Scientist: How does a nanobody grip a surface that mixes greasy side chains with charged groups and exposed backbone? The target is a PqqD family protein from Bacteria division WOR-3.

Target: MENPLPQILAKDPRYKSEAYVFVHDALGYTWQRLEQRRHVTGRELLEGIKDLALKRYGQMAHAVLRSWGVRTTDDFGNLVFNLVDAGLLSKTEEDRIEDFHAVYDFDDAFVGSYDIGDSSRTE

Starting nanobody, numbered sequentially: QVQLQESGGGLVQAGGSLRLSCAASGNDLSNYAMGWYRQAPGKEREFVAGIFSGGITVYADSVKGRFTISRDNAKNTVYLQMNSLKPEDTAVYYCAVDPLGLLGFDEEYSYWGQGTQVTVSS

Predicted starting complex, target first:
């Protein structure tokens, strides 16, 4: 059992290692929020990702995700299935990459209605 | 080819503490989720605690606030600090590598240790 992350990064250069570590953590974060111990669906994972990103990065969440190469919920689908292909996550036959397609907009999820009054912010 | 060796179990009075260790050999496990399970006599093995590659920890409700999972990647070792122990914590405790879903409903754990007995007397 070797560390598969360098192989993933070489095969798919779109995303930084930080994105994979974050998604793996978000799975644990989401699973603990469920009242029953069961498989986390793609939609549940995406909600957990949103919540965890806001908790960790606040208003910087969108910029941090973008710095890792992650711009859409489809990118999270790519990250998840790269982890599945590498044996670092499991999926059921009901899990499909299409479950991650256009689920929410990052502008709405991370910077939507709250006040961004700091004009000196850079990303 | 991963081998897991649990240690630190024993007999302790209720209210006491123990620290379990799980030393891994064969491979670097820093990018894998690691977990602890336990099995009491006549019961099915149940999840206790897990730790993910970025440091997120998860716990069974019955142990939250009393048990702490941690890892030392340099030593390839996972720990379970057990405080405020109760007689119902009596079980064999197993360490597991779970690259396919420590948190999933899929029970395919590739590698288990032999287990370490924890006995909590009242």
């Amino acid at each position: 059992m070797e560390n598969p992350l360098p192989q993933i990064l070489a095969k798919d250069p779109r995303y930084k290692s930080e994105a994979y570590v974050f998604v793996h953590d978000a799975l644990g974060y989401t699973w603990q929020r469920l009242e029953q111990r069961r498989h986390v669906t793609g939609r549940e994972l995406l909600e957990g990702i949103k919540d965890l990103a806001l908790k960790r990065y606040g208003q910087m969440a969108h910029a941090v995700l973008r710095s890792w190469g992650v711009r859409t919920t489809d990118d999270f689908g790519n990250l998840v299935f790269n982890l599945v292909d590498a044996g670092l996550l499991s999926k059921t036959e009901e899990d499909r990459i299409e479950d991650f397609h256009a689920v929410y907009d990052f502008d709405d999820a991370f910077v939507g209605s709250y006040d961004i009054g700091d004009s000196s912010r850079t990303e | 080819q991963v081998q897991l060796q649990e240690s630190g179990g024993g007999l302790v009075q209720a209210g006491g503490s123990l620290r379990l260790s799980c030393a891994a050999s064969g491979n670097d496990l820093s990018n894998y989720a690691m977990g602890w399970y336990r099995q009491a006599p006549g019961k099915e093995r149940e999840f206790v605690a897990g730790i993910f590659s970025g440091g997120i920890t998860v716990y069974a409700d019955s142990v939250k606030g009393r048990f702490t999972i941690s890892r030392d990647n340099a030593k390839n070792t996972v720990y379970l600090q057990m405080n405020s122990l109760k007689p119902e914590d009596t079980a064999v405790y197993y360490c597991a590598v779970d690259p396919l879903g420590l948190l999933g409903f899929d029970e395919e754990y590739s590698y288990w240790g032999q287990g370490t007995q924890v006995t909590v007397s009242s």

Colleague: It has to cover the greasy parts without leaving buried polar groups unpaired. The structures and binding changes here all come from computation, not lab measurement.

Scientist: Binder I56, in CDR2, packs on target D25 and G28, while V97 makes no steady contact. With I56L and V97L, would predicted binding get stronger?

Colleague: No, it would weaken, and no reliable pose emerges. Leucine's different branching may fit poorly at either position.

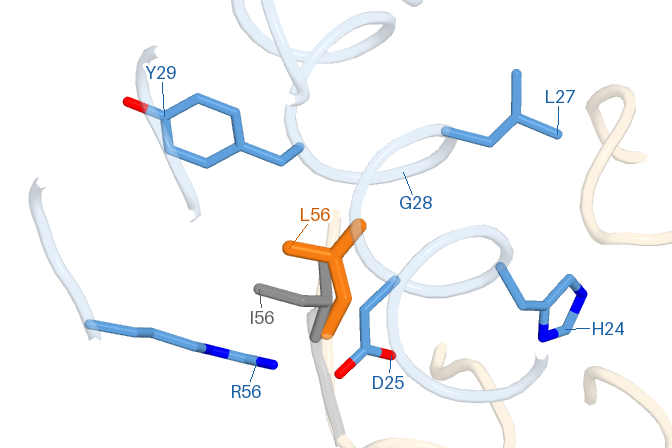
I56L overlaid on the earlier pose near target D25 and G28, with the old side chain gray, the new orange and the target blue. Throughout, dashed lines are the polar contacts of just the one model drawn; the text goes by what most predictions agree on, which may be fewer bonds.

Scientist: Binder A33 grazes target H24, and S53 hydrogen-bonds to it. If I introduce A33L and S53H, does predicted binding go down?

Colleague: Yes, sharply, and the placement becomes uncertain. The larger side chains may crowd that histidine.

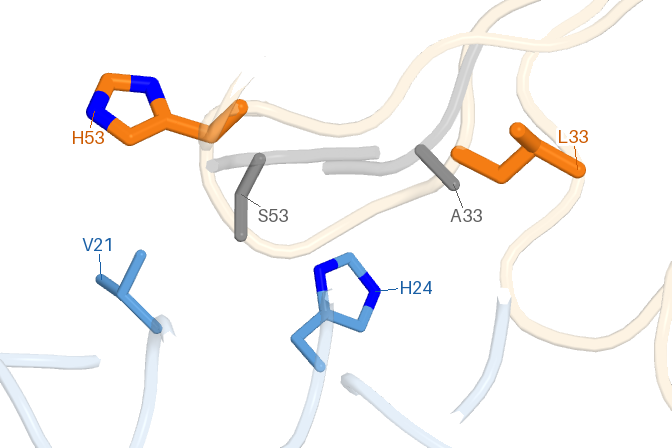
S53H and A33L overlaid on the earlier pose, beside target V21 and H24.

Scientist: Which direction does modelled binding move with N27Y, D28I, F52A and S53L? Binder N27 bonds to target M1's backbone and D28 brushes M1; F52 packs on target H24 and G28, beside S53's bonds.

Colleague: Far downward, with no dependable pose. Losing aromatic packing and hydrogen bonding together could explain it, but no substitution is isolated.

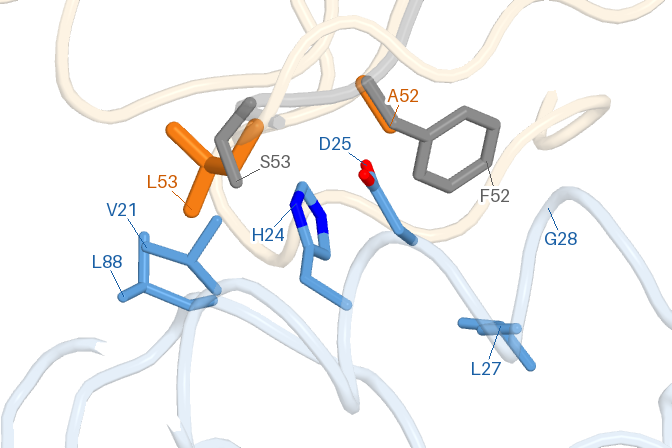
F52A and S53L overlaid on the earlier pose, near target H24, D25 and G28.

Scientist: Binder D28 and Y59 only skim target M1 and Q32, respectively. Would D28N with Y59K strengthen predicted binding?

Colleague: No, it would weaken, leaving the pose unresolved. Such faint contacts don't explain that.

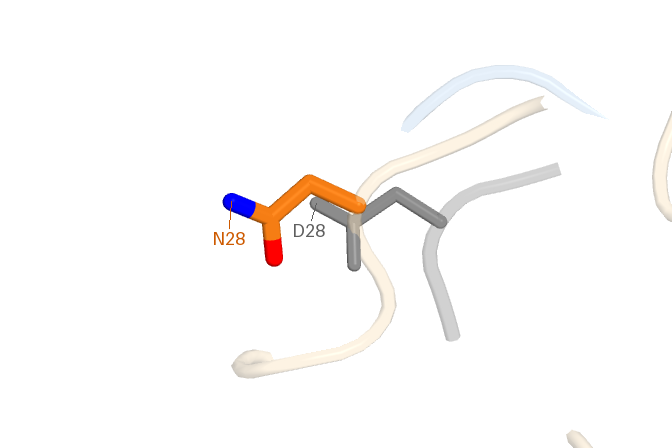
D28N, with no target residue close enough to draw.

Scientist: In CDR3, neither L100 nor L103 touches the target steadily. With L100F and L103F, does predicted binding drop?

Colleague: Yes, steeply, and the variant has no trustworthy placement. Perhaps this loop cannot accommodate both rings together.

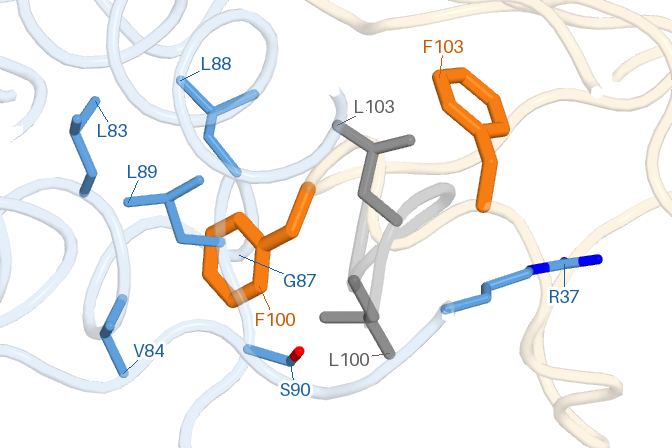
L100F and L103F overlaid on the earlier pose, near target R37, L88 and S90.

Scientist: Where do F52Y, S53D and V97A take expected binding? Binder F52 and S53 both hold target H24, while V97 has no steady partner.

Colleague: Far downward, without a credible pose. One possibility is repulsion between the new aspartate and target D25.

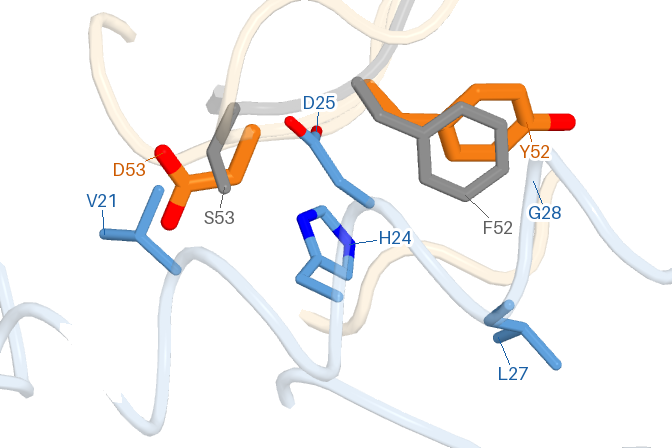
F52Y and S53D overlaid on the earlier pose, near target H24 and D25.

Scientist: Binder N31, in CDR1, hydrogen-bonds to target N3, and I56 rests on target D25 and G28. Would N31L with I56Y strengthen predicted binding?

Colleague: Yes, and this becomes the baseline. Binder L31 packs on target L5 and L88. Y56 keeps the old packing, adds target Y29, and hydrogen-bonds to Q32 and, through backbone, D25. Both plausibly help, with leucine meeting leucines and tyrosine offering a broad face with a polar tip.

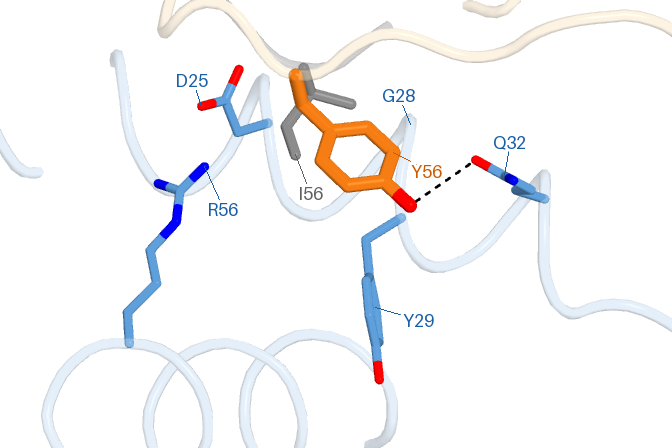
I56Y beside target D25, G28, Y29 and Q32.

Scientist: Binder G54's backbone bonds to target D25, while G26 and Y59 graze target M1 and R37, respectively. Do G26R, G54L and Y59S lower predicted binding?

Colleague: Yes, greatly, and the docking turns uncertain. The CDR2 turn may need glycine's small size and flexibility.

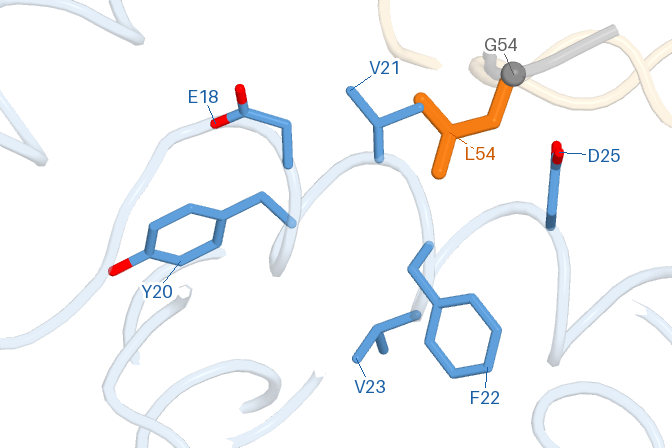
G54L overlaid on the earlier pose, near target V21, F22 and D25.

Scientist: Binder Y32 packs on target L88, and L103 brushes target S90. Which way does modelled binding move with Y32T and L103N?

Colleague: Nowhere much, so the baseline stays. Binder T32 only skims target H24 and L88, while N103 packs on target H39 and framework F47 on target R37. Gains may offset losses.

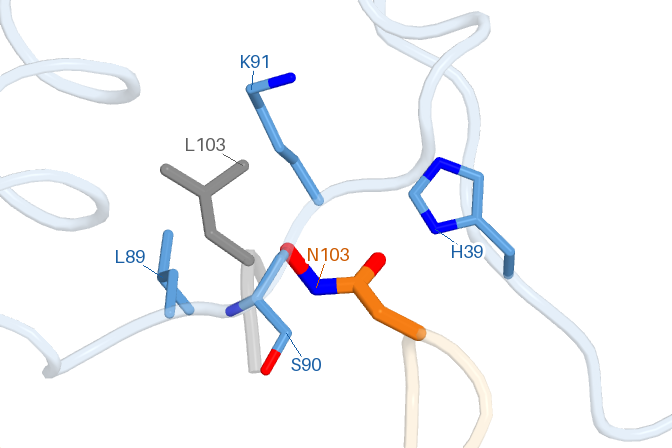
L103N near target H39 and S90, with the old binder overlaid on the new pose.

Scientist: Binder S53 bonds to target H24, V58 packs on target W31 and Q32, P99 has no steady contact, and L103 grazes target S90. Would S53A, V58I, P99R and L103G strengthen predicted binding?

Colleague: Yes, and all four enter the baseline. The pose shifts. Binder A53 makes backbone bonds to target H24 and D25, so the serine hydroxyl seems dispensable. I58 keeps valine's partners, R99 packs on target L88 and bonds to G87's backbone, and G103's backbone bonds to target W31. Binder F47 and L100 leave that tryptophan, while L102 reaches target H39. The gain may reflect this overall reseating.

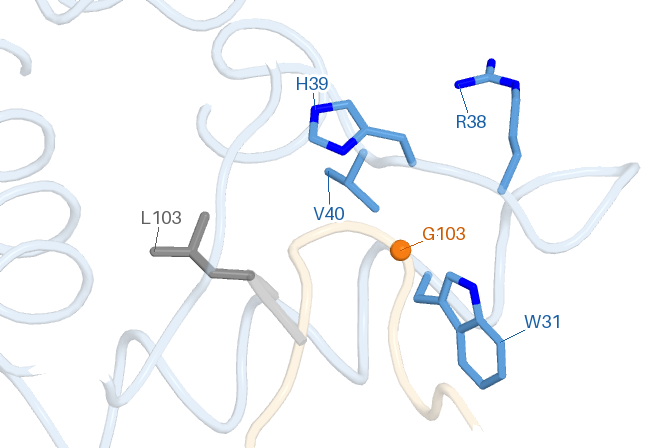
L103G near target W31 and H39, with the old binder overlaid on the new pose.

Scientist: Binder L31 packs on target L5 and L88, G54 and Y56 bond to target D25, and L100 now packs on target H24 and L27. With L31I, G54A, Y56N and L100M, does predicted binding fall?

Colleague: Yes, heavily, with no convincing pose. All three CDRs change at contact points, so the cause could lie in any.

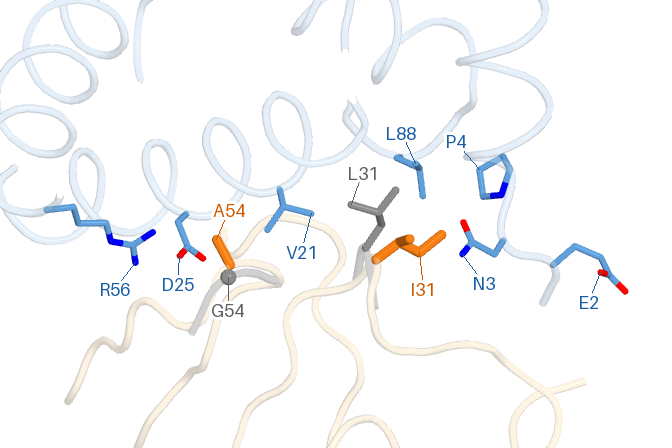
L31I and G54A overlaid on the earlier pose, near target N3, D25 and L88.

Scientist: Binder Y59 skims target Q32 and R37, and G103 bonds to target W31. Which direction does expected binding take with Y59E and G103L?

Colleague: It stays about flat, and the baseline stands. Binder E59 finds no steady partner, L103 only grazes target W31, and Y32 gains a bond to target E2's backbone. Glycine's bond therefore looks nonessential.

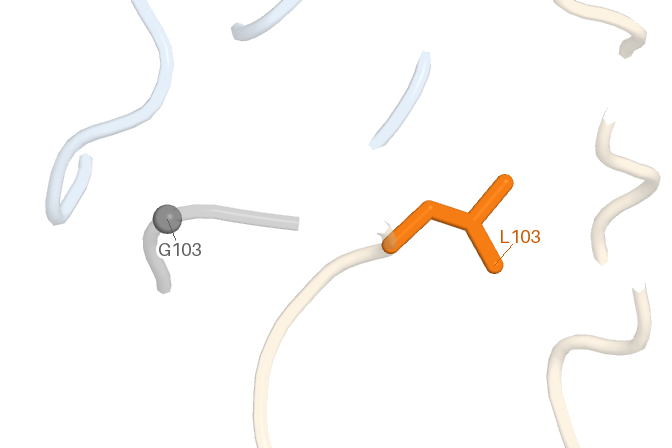
G103L, with the old binder overlaid on the new pose and no target residue close enough to draw.

Scientist: Binder L100 packs on target H24 and L27 and pairs backbones with S90; D98 and S110 lack steady contacts. Would D98P, L100F and S110A strengthen predicted binding?

Colleague: Yes, by a lot, making this the baseline. Binder F100 keeps those contacts, adds target G28 and L89, and bonds again to S90. R99 packs on target S90, though some binder contacts with target M1 and H39 disappear. The ring probably fills its niche better, while P98, still without steady contact, may stiffen the loop. L100F accompanied a predicted loss earlier, alongside L103F and before the pose shifted, so context appears to matter.

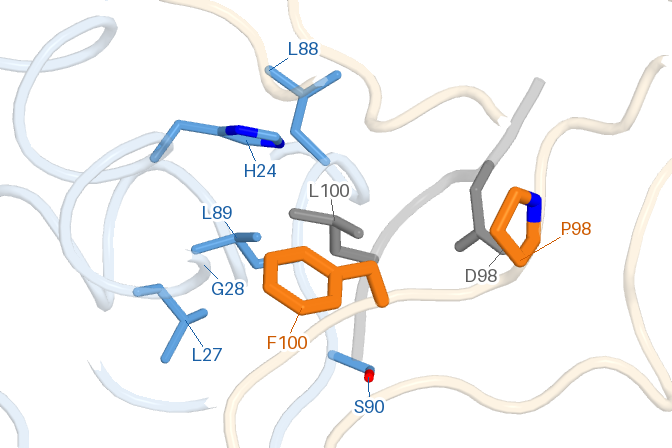
L100F and D98P, with target H24, L27, G28, L89 and S90.

Scientist: Binder G26 brushes target M1, and G103 now skims target R38, H39 and T92. Do G26K and G103T reduce predicted binding?

Colleague: Yes, sharply. Binder K26 finds no steady partner. T103 bonds to target S90, and contacts with target M1 return, but binder A53 and Y56 lose their backbone bonds to target D25, and R99 leaves S90. The new bonds apparently cannot repay those losses.

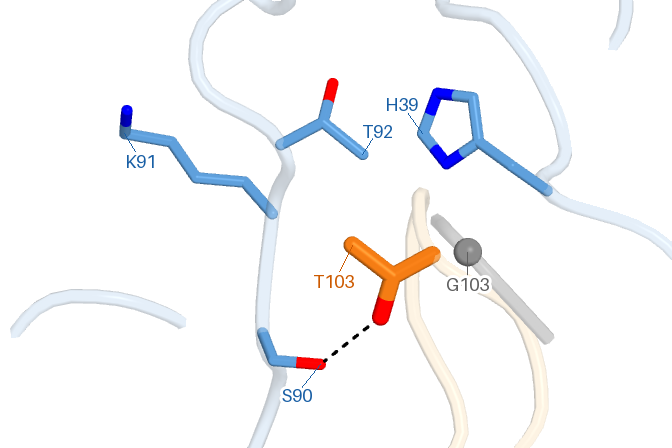
G103T near target H39, S90 and T92.

Scientist: Binder L31 covers target L5 and L88, and Y32 also packs on L88. Where does modelled binding go with L31S and Y32L?

Colleague: Far down, with no secure pose. Serine probably leaves that greasy patch poorly covered, though Y32L may contribute.

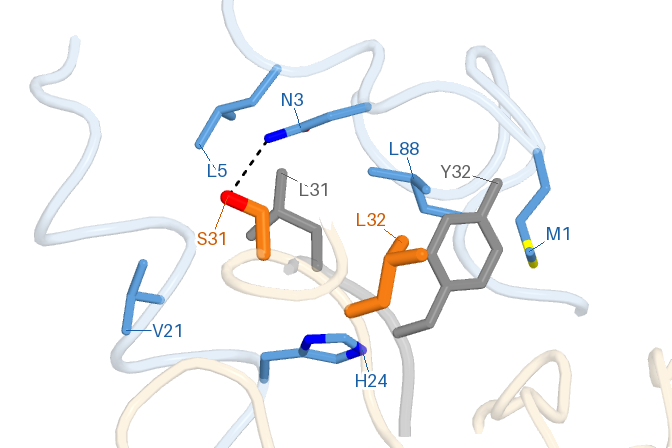
L31S and Y32L near target L5, H24 and L88.

Scientist: Binder Y32 rests on target L88, and Y56 on target D25, G28 and Y29. Would Y32L with Y56N strengthen predicted binding?

Colleague: No, it would weaken greatly, and the pose is again doubtful. Asparagine likely cannot replace the ring's broad packing, but neither substitution appears alone.

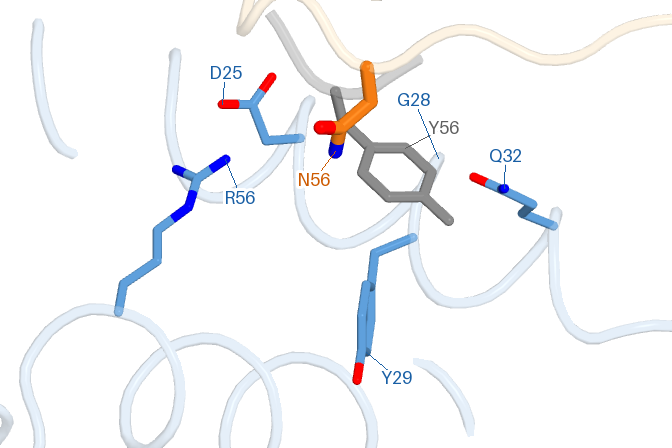
Y56N near target D25, G28 and Y29.

Scientist: Which design comes out best overall?

Colleague: The one carrying N31L, S53A, I56Y, V58I, D98P, P99R, L100F, L103G and S110A. Its predicted binding is far better than the starting design's, with a confidently modelled interface.

Final sequence: QVQLQESGGGLVQAGGSLRLSCAASGNDLSLYAMGWYRQAPGKEREFVAGIFAGGYTIYADSVKGRFTISRDNAKNTVYLQMNSLKPEDTAVYYCAVPRFGLGGFDEEYAYWGQGTQVTVSS

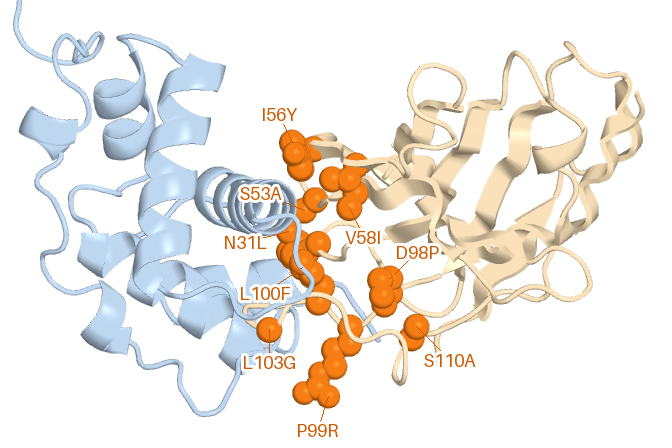
The final complex, with the target pale blue, the binder pale orange and side chains differing from the start as orange spheres.

Scientist: So what does this target want from a binder?

Colleague: The predictions favor aromatic rings at binder 52, 56 and 100, packed around target H24, D25 and G28. Small residues at binder 53 to 55 let the backbone bond to target D25. Leucine at binder 31 covers target L5 and L88, helped by Y32, while I58 and F105 cover target W31. Binder F100 and L102 pair backbones with target S90, and E107 forms a salt bridge with target R37.

Since substitutions come in groups, the cautions are inferences: avoid bulk or negative charge at binder 53, replacing the glycines at 26 and 54, and small polar residues at 31 or 56. Above all, the predictions disfavor trading the backbone bonds to target D25 for contacts at the edge.